This notebook follows a 70-residue minibinder designed against a PepSY domain-containing protein from Pseudomonadota. No binding was measured: structures and outcomes alike were computed by a structure prediction model, and whether any of these designs really binds is unknown.

Target sequence: MNKQLFRIALPLLLALSAGAASAHGDVKCTTKPKSEWKPHEELAQKLTKEGWQIRRMEATNSCYEVYAKDPKGKRVEAFFDPVTFARVEE
Starting binder sequence: SDQRLRRAFFRALQLFAGQIPDDAQWDAALENRRRVRRSLSDREIERFARGLERGDPEAIGAFYHAVIAP

In silico complex, binder last:
């Protein structure tokens, strides 16, 4: 019975990618404490005016993390500095 | 720390983007992701995220059934 071997076929591929960019994980946006962060509602209003459709917004240790459709309608995960509201690219 | 796990989940979610044609299904998938995070221990989440990052078929299958088509 070799059914388990079919389910493991992809592991050979991933073994070479295990050390990929995912190991770096965390995006860093600001070094300022959360007491200095601007309200996330203000970021949400700014992005909505710019044509984003926000689906979910979460705070990380240093960023606002936004799941949205961007102004071109593309589904994205985007990170914003919570003090300057600048988009931080990974 | 948890941000890396969220990123792995989002990349996995994009893998199934063609099977999630409307926004309501996308929103449901994002909510199911949060539910899955709450239902697993930190060790289980780390193992799950690493499997997703590697493209492990078992992790991808589990993701599909828990997040995309629960």
């Amino acid at each position: 019975m070799n059914k388990q071997l079919f389910r493991i076929a992809l592991p050979l591929l991933l073994a070479l990618s295990a050390g990929a960019a995912s190991a770096h994980g965390d995006v860093k946006c600001t070094t300022k404490p959360k007491s200095e962060w601007k309200p996330h509602e203000e970021l949400a209003q700014k992005l909505t005016k710019e044509g984003w459709q926000i689906r979910r917004m979460e705070a990380t240790n240093s960023c606002y993390e936004v799941y949205a459709k961007d102004p071109k309608g593309k589904r994205v995960e985007a990170f914003f500095d919570p003090v300057t509201f600048a988009r931080v690219e990974e | 720390s948890d941000q890396r796990l969220r990123r792995a989940f989002f990349r996995a979610l994009q893998l199934f983007a063609g099977q999630i044609p409307d926004d309501a299904q996308w929103d449901a998938a994002l909510e199911n992701r949060r539910r899955v995070r709450r239902s697993l221990s930190d060790r289980e989440i780390e193992r799950f995220a690493r499997g997703l990052e590697r493209g492990d078929p078992e992790a991808i299958g589990a993701f599909y059934h828990a997040v995309i088509a629960p």

In the starting pose, the binder laid its N-terminal loop and first two helices against the target. In the loop, Gln3 packed on target Asp26, Val27, Thr60 and Phe79, and its side chain hydrogen-bonded to the backbone of Val27. On helix 1, Arg6 formed salt bridges with target Glu58 and Glu65, Arg7 paired with Glu90, and Phe10 packed on Tyr67, Val76 and Glu77. The loop after helix 1 brought the backbone of Ile20 to target Arg75. On helix 2, Asp23, Asp27 and Glu31 faced the target's basic residues Arg55, Arg56, Lys69 and Arg75, Leu30 packed on Tyr67, Arg33 paired with Glu58, and Arg34 lay beside Arg56. This design was the first reference.

The first step combined Ile20Thr + Leu30Ile + Glu53Ser. With these substitutions in the reference, binding was predicted to weaken. Ile20 had made a backbone hydrogen bond to target Arg75, Leu30 had packed on Tyr67, and Glu53 on helix 3 had only grazed Ser22. The model did not settle on a placement for the variant, so its new contacts could not be read, and the loss could not be assigned to any one change. The reference stood.

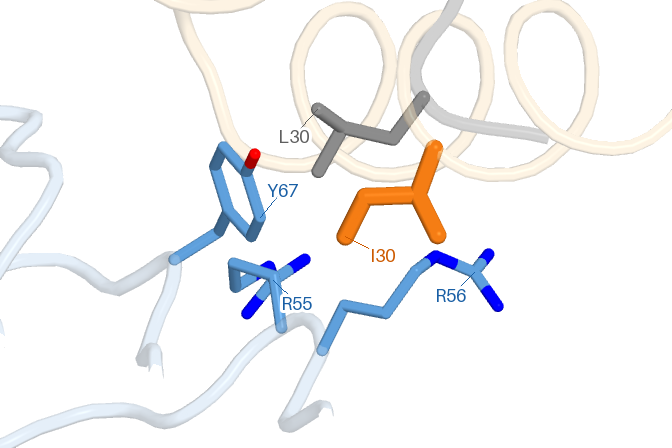
Close-up of Leu30Ile, old side chain gray and new one orange, with target residues Arg55, Arg56 and Tyr67 in blue. Here and below, any dashes link polar atoms that lie close in one sampled model; a bond that most other predictions lack is treated as absent in the text.

The next step was Ile20Asn alone. Flag on Ile20Asn: possible affinity loss, by prediction. The residue sits in the loop between helices 1 and 2, where its backbone hydrogen-bonded to target Arg75. The variant's pose was uncertain. Since a backbone contact does not require a particular side chain, the old contact does not explain the loss. The substitution was not kept.

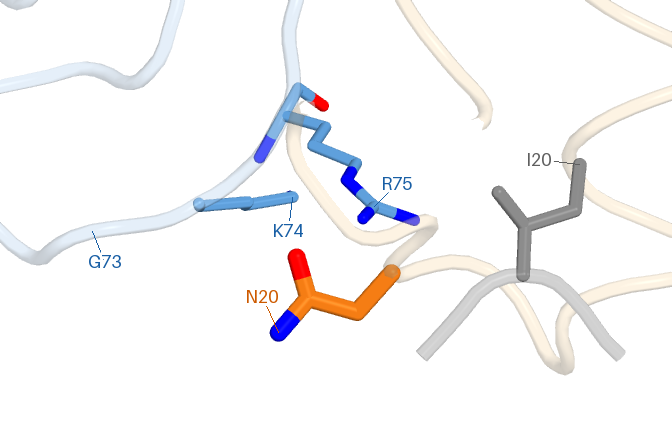
Close-up of Ile20Asn, with target residues Gly73, Lys74 and Arg75.

Gln3Ile + Gln14Phe + Arg54Tyr followed. Variant Gln3Ile + Gln14Phe + Arg54Tyr on the binder; predicted affinity decreased relative to the reference. Gln3 had packed on Asp26, Val27, Thr60 and Phe79 while hydrogen-bonding to the backbone of Val27, and Gln14 on helix 1 had hydrogen-bonded to the backbone of Arg75. Arg54 had no steady contact with the target. No dependable pose came back. The loss may reflect the two glutamines, because neither isoleucine nor phenylalanine can replace a side-chain amide's hydrogen bonds there. The reference was unchanged.

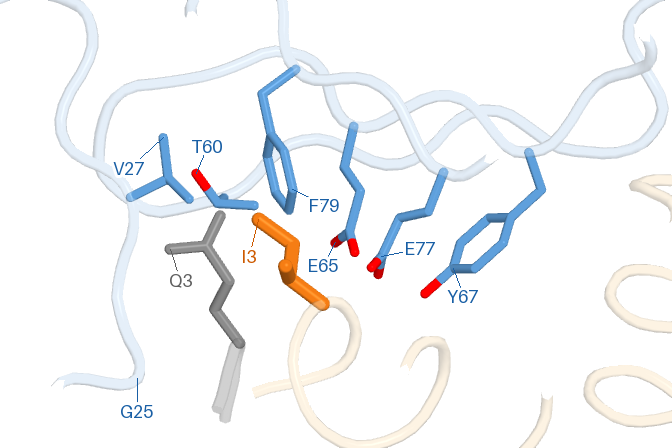
Close-up of Gln3Ile, with target residues including Val27, Thr60, Tyr67 and Phe79.

Arg4Pro + Arg11Lys + Glu53Leu was then tried. Judged against the reference, the set was predicted to confer diminished binding. Arg4, near the start of helix 1, had made a backbone hydrogen bond to target Asp26, whereas Arg11 and Glu53 had only brushed Ser22. The variant could not be placed with confidence. Proline tends to disrupt helices, which may have contributed, though the three changes were not separated. The reference carried on as before.

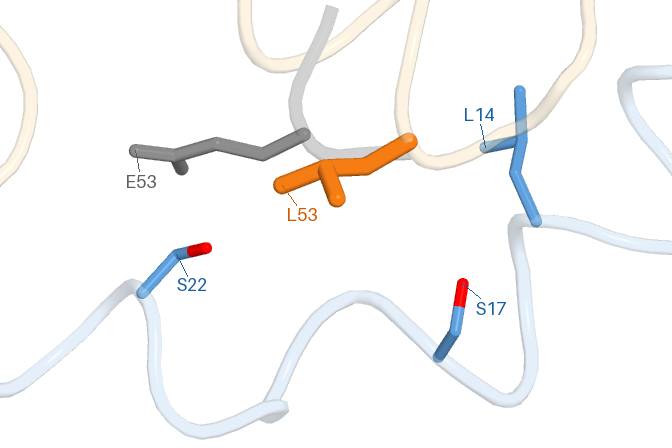
Close-up of Glu53Leu, with target residues Leu14, Ser17 and Ser22.

Position 20 came up again with Ile20Val. This was a weaker predicted hit than the reference. Valine is only slightly smaller than isoleucine and equally nonpolar, and the old contact, a backbone hydrogen bond to target Arg75, should be open to either. The model gave no trustworthy pose, and the contacts leave the loss unexplained. Isoleucine stayed.

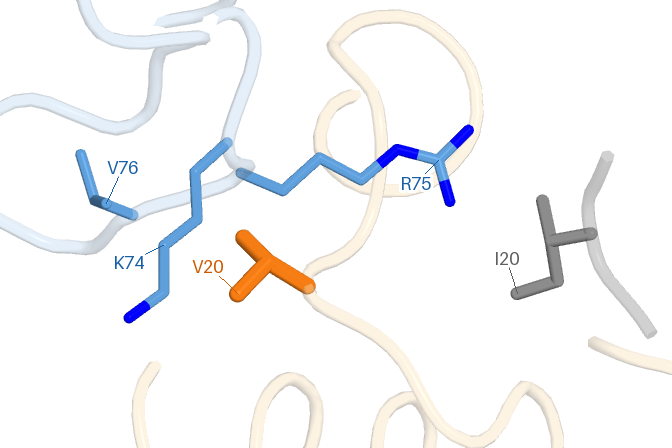
Close-up of Ile20Val, with target residues Lys74, Arg75 and Val76.

In the following step, Ala17Arg went in near the end of helix 1. In its presence, binding to the target appeared diminished in the model. Ala17 had made only slight contact with target Arg75. The arginine variant's placement remained unclear, but a second positive charge near Arg75 would be expected to be unfavorable. The reference kept its alanine.

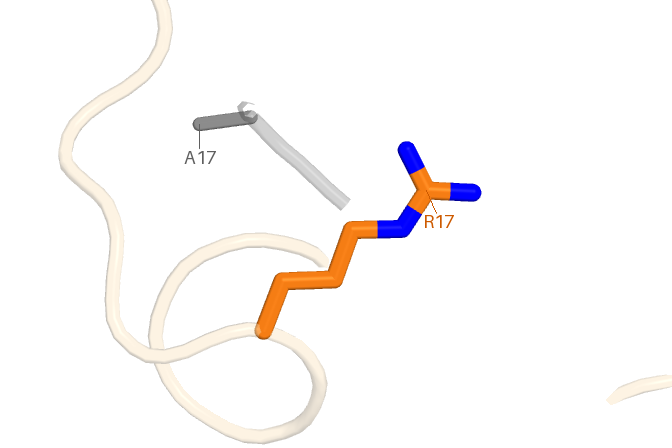
Close-up of Ala17Arg, with no target residue close enough to be drawn.

Asp23His was tested at the start of helix 2. When it was introduced into the reference, predicted binding weakened. Asp23 had packed on target Arg55 and formed salt bridges with Lys69 and Arg75. Those partners are basic, and histidine cannot supply aspartate's negative charge, which plausibly accounts for the loss even though the new pose was unresolved. Aspartate was retained.

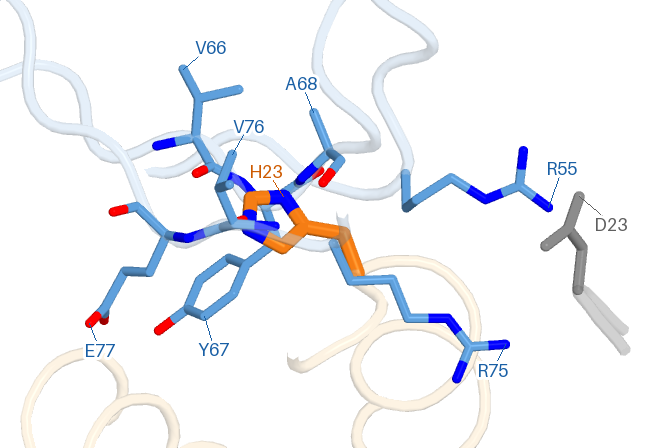
Close-up of Asp23His, with target residues including Arg55, Tyr67, Arg75 and Glu77.

Arg33Met was next, on helix 2. Flag on Arg33Met: possible affinity gain, and a large one by prediction. Arg33 had formed a salt bridge with target Glu58; Met33 made no steady contact of its own. The pose shifted, and Arg37 took up a salt bridge with Glu58, Arg7 hydrogen-bonded to the backbone of Gly25, and Trp26 packed on Arg55. Gln14 lost its hydrogen bond to the backbone of Arg75, and Asp23 its salt bridge with that residue. The gain may come from removing a charge whose pairing role Arg37 could fill. Arg33Met became the reference.

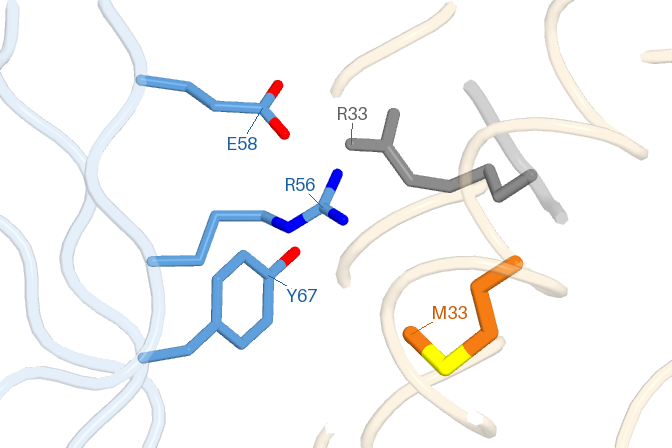
Close-up of Arg33Met, with target residues Arg56, Glu58 and Tyr67.

On that background came Arg6Tyr + Phe10Leu + Trp26Thr. Variant Arg6Tyr + Phe10Leu + Trp26Thr on the binder; predicted affinity decreased sharply relative to the reference. Arg6 had bridged target Glu58 and Glu65, Phe10 had packed on Tyr67, Val76 and Glu77, and Trp26 had covered Arg55, Tyr67, Ala68 and Arg75. The model could not place the variant reliably. Losing a positive charge and two aromatic rings together may explain the size of the drop, but not which loss mattered most. None of the three was kept.

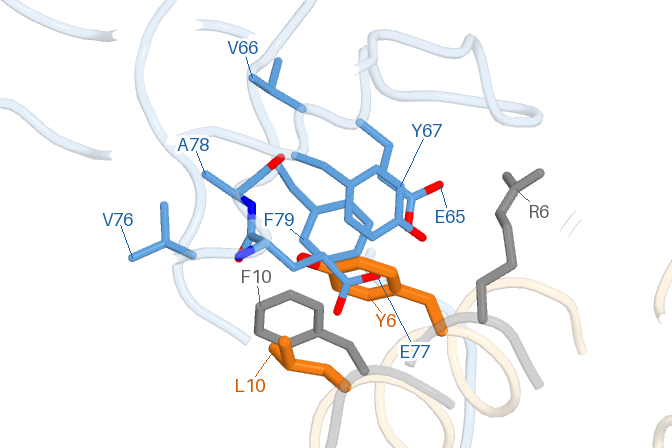
Close-up of Arg6Tyr and Phe10Leu, with target residues including Glu65, Tyr67, Val76 and Phe79.

Arg34Met was tried one position along from Met33. Judged against the reference, it was predicted to confer improved binding. Arg34 had sat close to target Arg56, like charge near like charge; Met34 instead packed on Arg56, Glu58 and Tyr67. In the shifted pose, Arg6 also packed on Thr60 and Phe79, and Asp23 regained its salt bridge with Arg75, while Ser1 and Gln3 let go of Asp26 and Arg7 lost the backbone of Gly25. Relief of charge repulsion is a likely reason. Arg34Met joined Arg33Met in the reference.

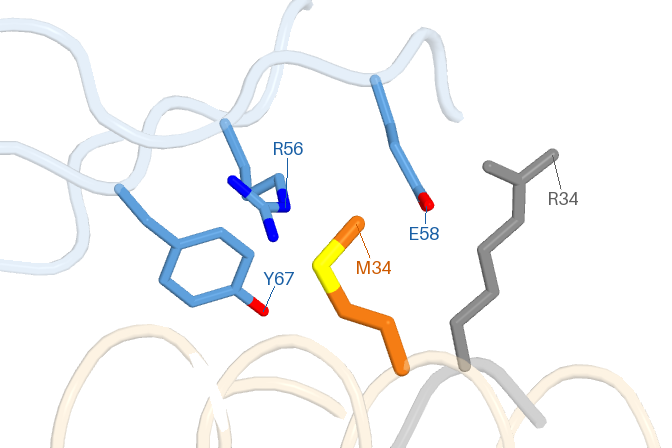
Close-up of Arg34Met, with target residues Arg56, Glu58 and Tyr67.

Arg11His followed on helix 1. It was a weaker predicted hit than the reference. Arg11 had by now formed a salt bridge with target Glu90, and His11 made no steady contact. Ser1 and Gln3 returned to Asp26, with Gln3 also on Thr60, but Arg6 lost its bridge to Glu58 and its packing on Thr60 and Phe79. Histidine is often uncharged near neutral pH, so it is probably a poorer partner for Glu90. Arginine remained.

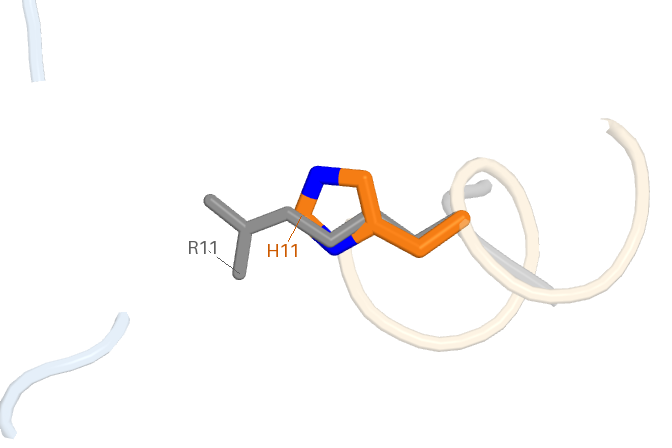
Close-up of Arg11His, with no target residue close enough to be drawn.

Ile20Val was repeated on the new background. In its presence, binding to the target appeared unaffected in the model. Val20 kept the backbone hydrogen bond to target Arg75, as might be expected of a contact that does not depend on the side chain. Elsewhere, Ser1 and Gln3 gained contacts with Asp26, and Gln3 with Thr60, while Arg6 lost Glu58, Thr60 and Phe79. With no predicted gain, the substitution was not carried forward.

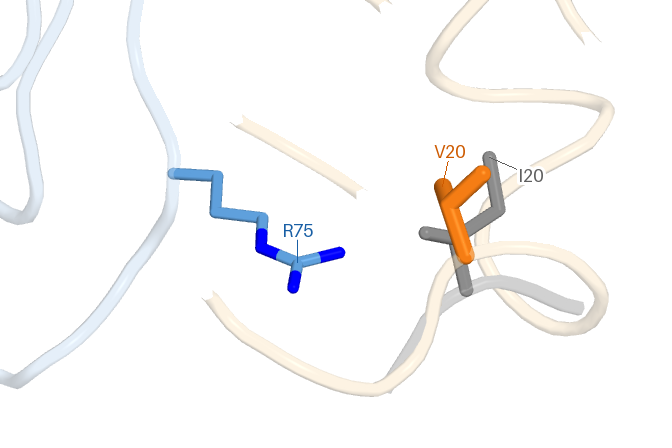
Close-up of Ile20Val, with target residue Arg75.

The same valine then appeared in Arg6Thr + Ala12Val + Ile20Val. When the three were introduced into the reference, predicted binding improved. Arg6 had bridged target Glu58 and Glu65 and packed on Thr60, Glu65 and Phe79; Thr6 kept only a hydrogen bond to Glu65. Position 12 had no steady contact before or after, and Val20 kept its backbone bond to Arg75. Ser1 and Asp2 gained hydrogen bonds to Asp26, and Asp2 packed on Thr60, while Asp23 lost Arg75 and Arg37 lost Glu65 and Tyr67. Since Ile20Val alone had been neutral here, the gain probably needed Arg6Thr, Ala12Val or both, possibly by letting the N-terminal loop settle closer. All three entered the reference.

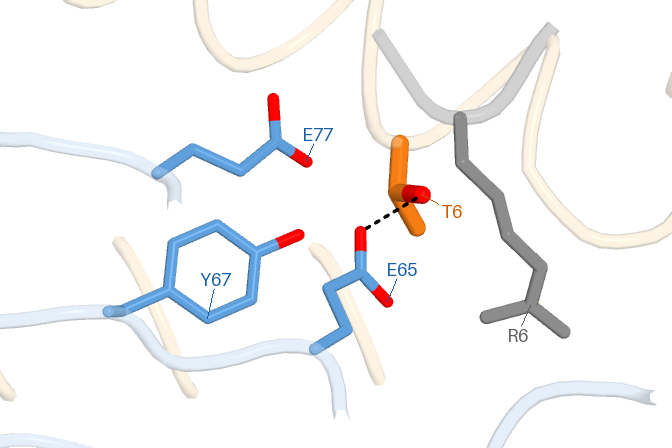
Close-up of Arg6Thr, with target residues Glu65, Tyr67 and Glu77.

Asp2Glu + Phe10Tyr + Val20Phe came next. Flag on Asp2Glu + Phe10Tyr + Val20Phe: possible affinity loss, predicted to be large. Asp2 had hydrogen-bonded to target Asp26 and Asn61 and packed on Thr60 and Asn61; Glu2 held none of this. Tyr10 kept the packing on Tyr67, Val76 and Glu77 and added hydrogen bonds to the backbones of Arg75 and Val76, and Phe20 kept its backbone bond to Arg75. Gln14 and Pro21, however, lost Arg75. The longer glutamate may fit the loop's site poorly, though the changes were not isolated. The reference held.

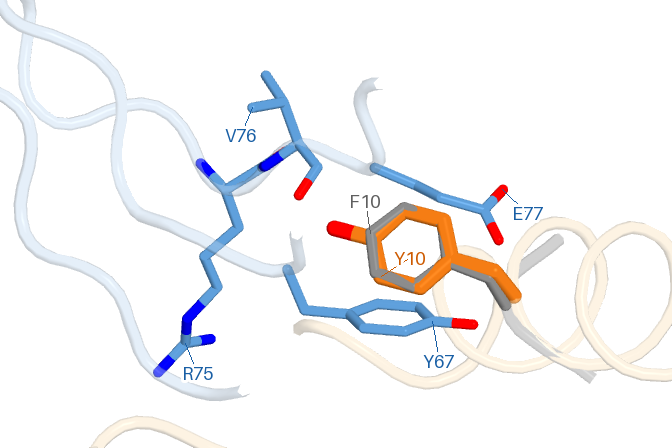
Close-up of Phe10Tyr, with target residues Tyr67, Arg75, Val76 and Glu77.

Ile45Lys was made on helix 3, away from the target. Variant Ile45Lys on the binder; predicted affinity decreased relative to the reference. Neither side chain touched the target steadily. The pose nonetheless shifted: Arg7 packed on Val27, but Asp2 lost its backbone hydrogen bond to Asp26 and its packing on Thr60. A charge in place of a nonpolar side chain may have disturbed the binder's own packing. Isoleucine stayed.

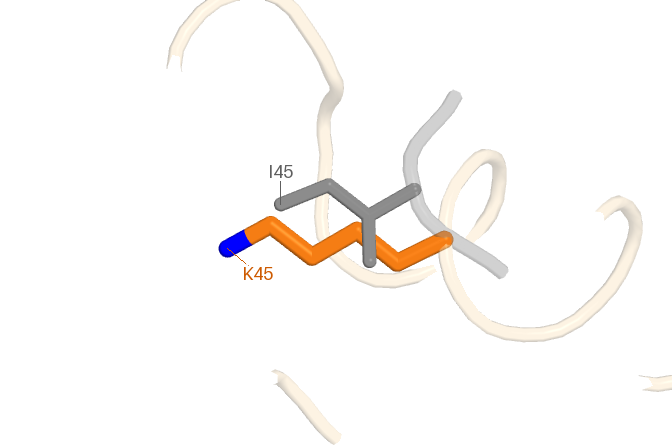
Close-up of Ile45Lys, with no target residue close enough to be drawn.

Phe10Ala + Met34Gly + Tyr64Phe was the following set. Judged against the reference, it was predicted to confer much diminished binding. Phe10 had packed on target Tyr67, Val76 and Glu77, Met34 on Arg56, Glu58 and Tyr67, and Tyr64 had scarcely met Gln4. The model offered no reliable pose. Two large nonpolar side chains were cut to almost nothing, a plausible reason for the loss, but their shares remain unknown. The reference was unaltered.

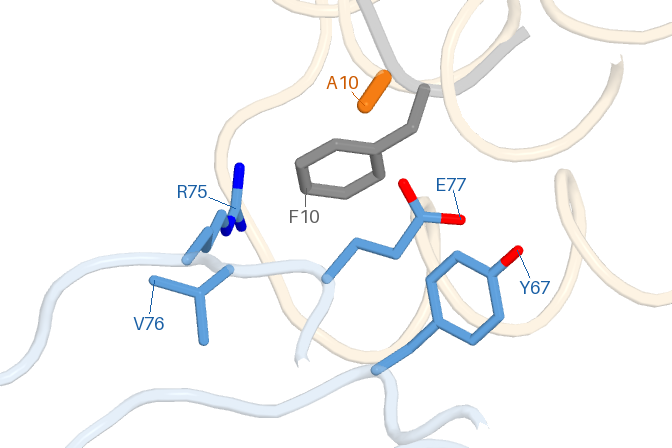
Close-up of Phe10Ala, with target residues Tyr67, Arg75, Val76 and Glu77.

Arg4Lys + Phe10Arg + Pro57Leu was then assessed. It was a far weaker predicted hit than the reference. Arg4 had touched target Asp26 only lightly and Pro57 had no steady contact, whereas Phe10 had its full packing on Tyr67, Val76 and Glu77. The bound arrangement was again unresolved. Replacing an aromatic ring with a charged chain beside Tyr67 and Val76 probably hurt, though the set does not prove it. Nothing was carried forward.

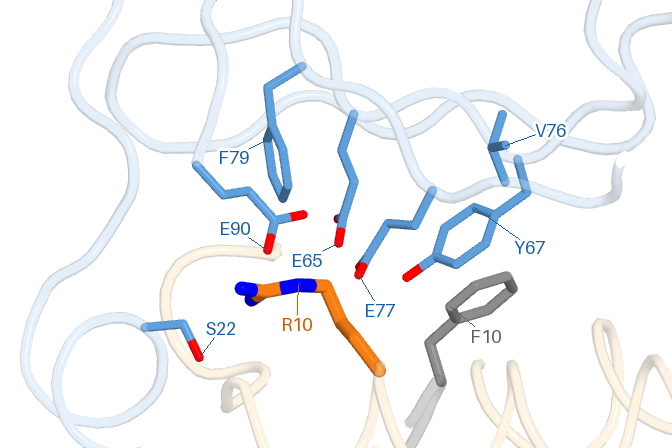
Close-up of Phe10Arg, with target residues including Glu65, Tyr67, Val76 and Phe79.

Phe16Val + Arg38Ser + Pro57Ala left Phe10 alone. In the presence of these substitutions, binding appeared strongly diminished in the model. Phe16 and Pro57 had no steady target contact, and Arg38 had sat near target Arg56 with like charge. Val16 grazed Pro11, and Ser38 and Ala57 touched nothing steadily. Arg11 and Leu15 gained packing on Ser22 and Ala18, and Asp23 a salt bridge with Arg75, but Asp2 lost hydrogen bonds to Asp26 and Asn61, and Asp23 its packing on Arg55. The direct contacts at the three sites do not explain so large a loss. The reference remained.

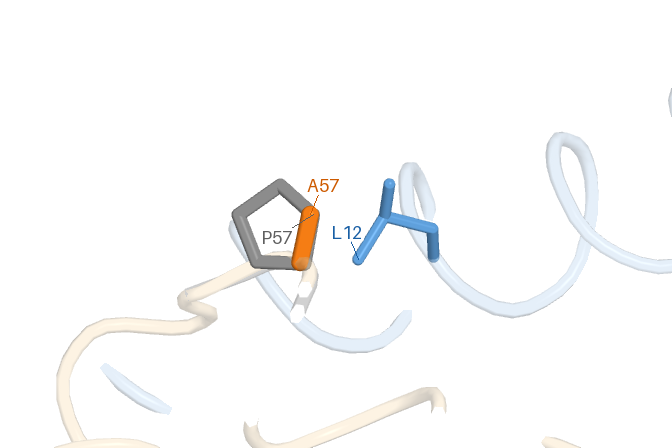
Close-up of Pro57Ala, with target residue Leu12.

Phe10Leu + Leu30Asp + Met34Leu was also tried. When the set was introduced into the reference, predicted binding weakened greatly. Phe10 had packed on target Tyr67, Val76 and Glu77, Leu30 on Arg56 and Tyr67, and Met34 on Arg56, Glu58 and Tyr67. The variant had no dependable placement. Putting a charged aspartate where leucine had packed on Tyr67 may have contributed, but the three effects cannot be separated. The reference was kept.

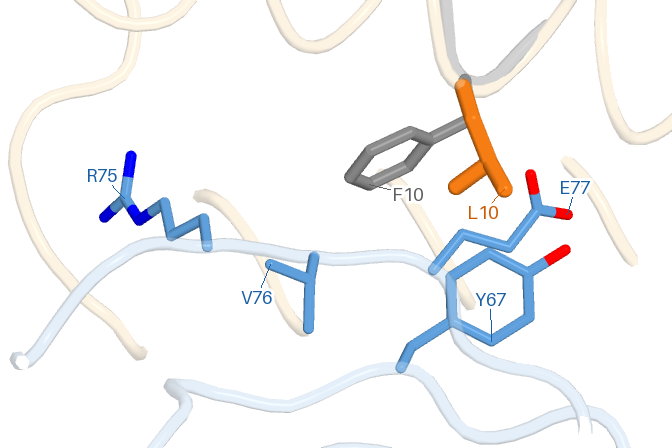
Close-up of Phe10Leu, with target residues Tyr67, Arg75, Val76 and Glu77.

The best design overall was therefore the starting binder with Arg6Thr + Ala12Val + Ile20Val + Arg33Met + Arg34Met, predicted to bind far better than the start. Its modelled interface was confident, with Met33 now packing on target Tyr67 beside Met34.

Final binder sequence: SDQRLTRAFFRVLQLFAGQVPDDAQWDAALENMMRVRRSLSDREIERFARGLERGDPEAIGAFYHAVIAP

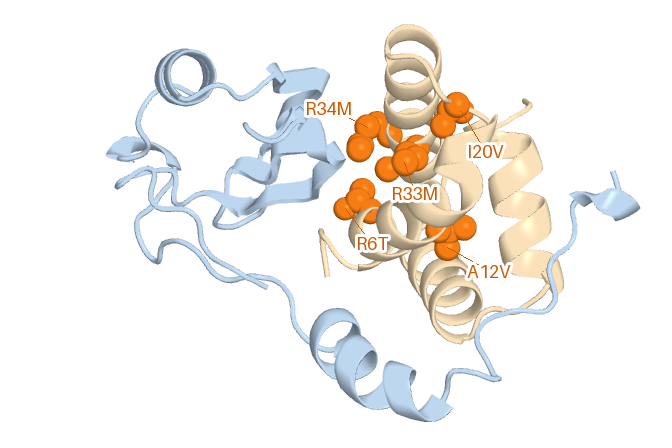
The whole final complex, target pale blue and binder pale orange, with the side chains that differ from the start as orange spheres.

Taken together, the predictions favor a binder with a nonpolar center and matched charges around it. At the center is target Tyr67, met by Phe10, Leu30, Met33 and Met34. Phenylalanine is the safest choice at position 10: every set that replaced it, with leucine, tyrosine, alanine or arginine, fared far worse, although it was never changed alone. Methionine is favored at 33 and 34, where each arginine-to-methionine change was predicted to help by itself. Leucine at 30 is supported more loosely, since its replacements came only in losing groups.

Around the target's basic patch of Arg55, Arg56, Lys69 and Arg75, acidic side chains suit positions 23, 27 and 31. Only position 23 was tested, and losing its negative charge was predicted to cost affinity. Added positive charge near Arg75 is best avoided, as Ala17Arg suggests. Toward the target's acidic residues, arginine at 11 was preferred to histidine, while Arg6 could give way to threonine within a favorable set.

In the N-terminal loop, Asp2 and Gln3 appear worth keeping for their polar contacts with Asp26, Val27, Thr60 and Asn61, though both were altered only in groups. At position 20, isoleucine or valine is favored over asparagine, but valine's effect depended on the background: a loss in the starting design, neutral later. Finally, residues off the interface still matter. Ile45Lys was predicted to weaken binding without touching the target, so the nonpolar residues of the binder's own fold are best changed with caution.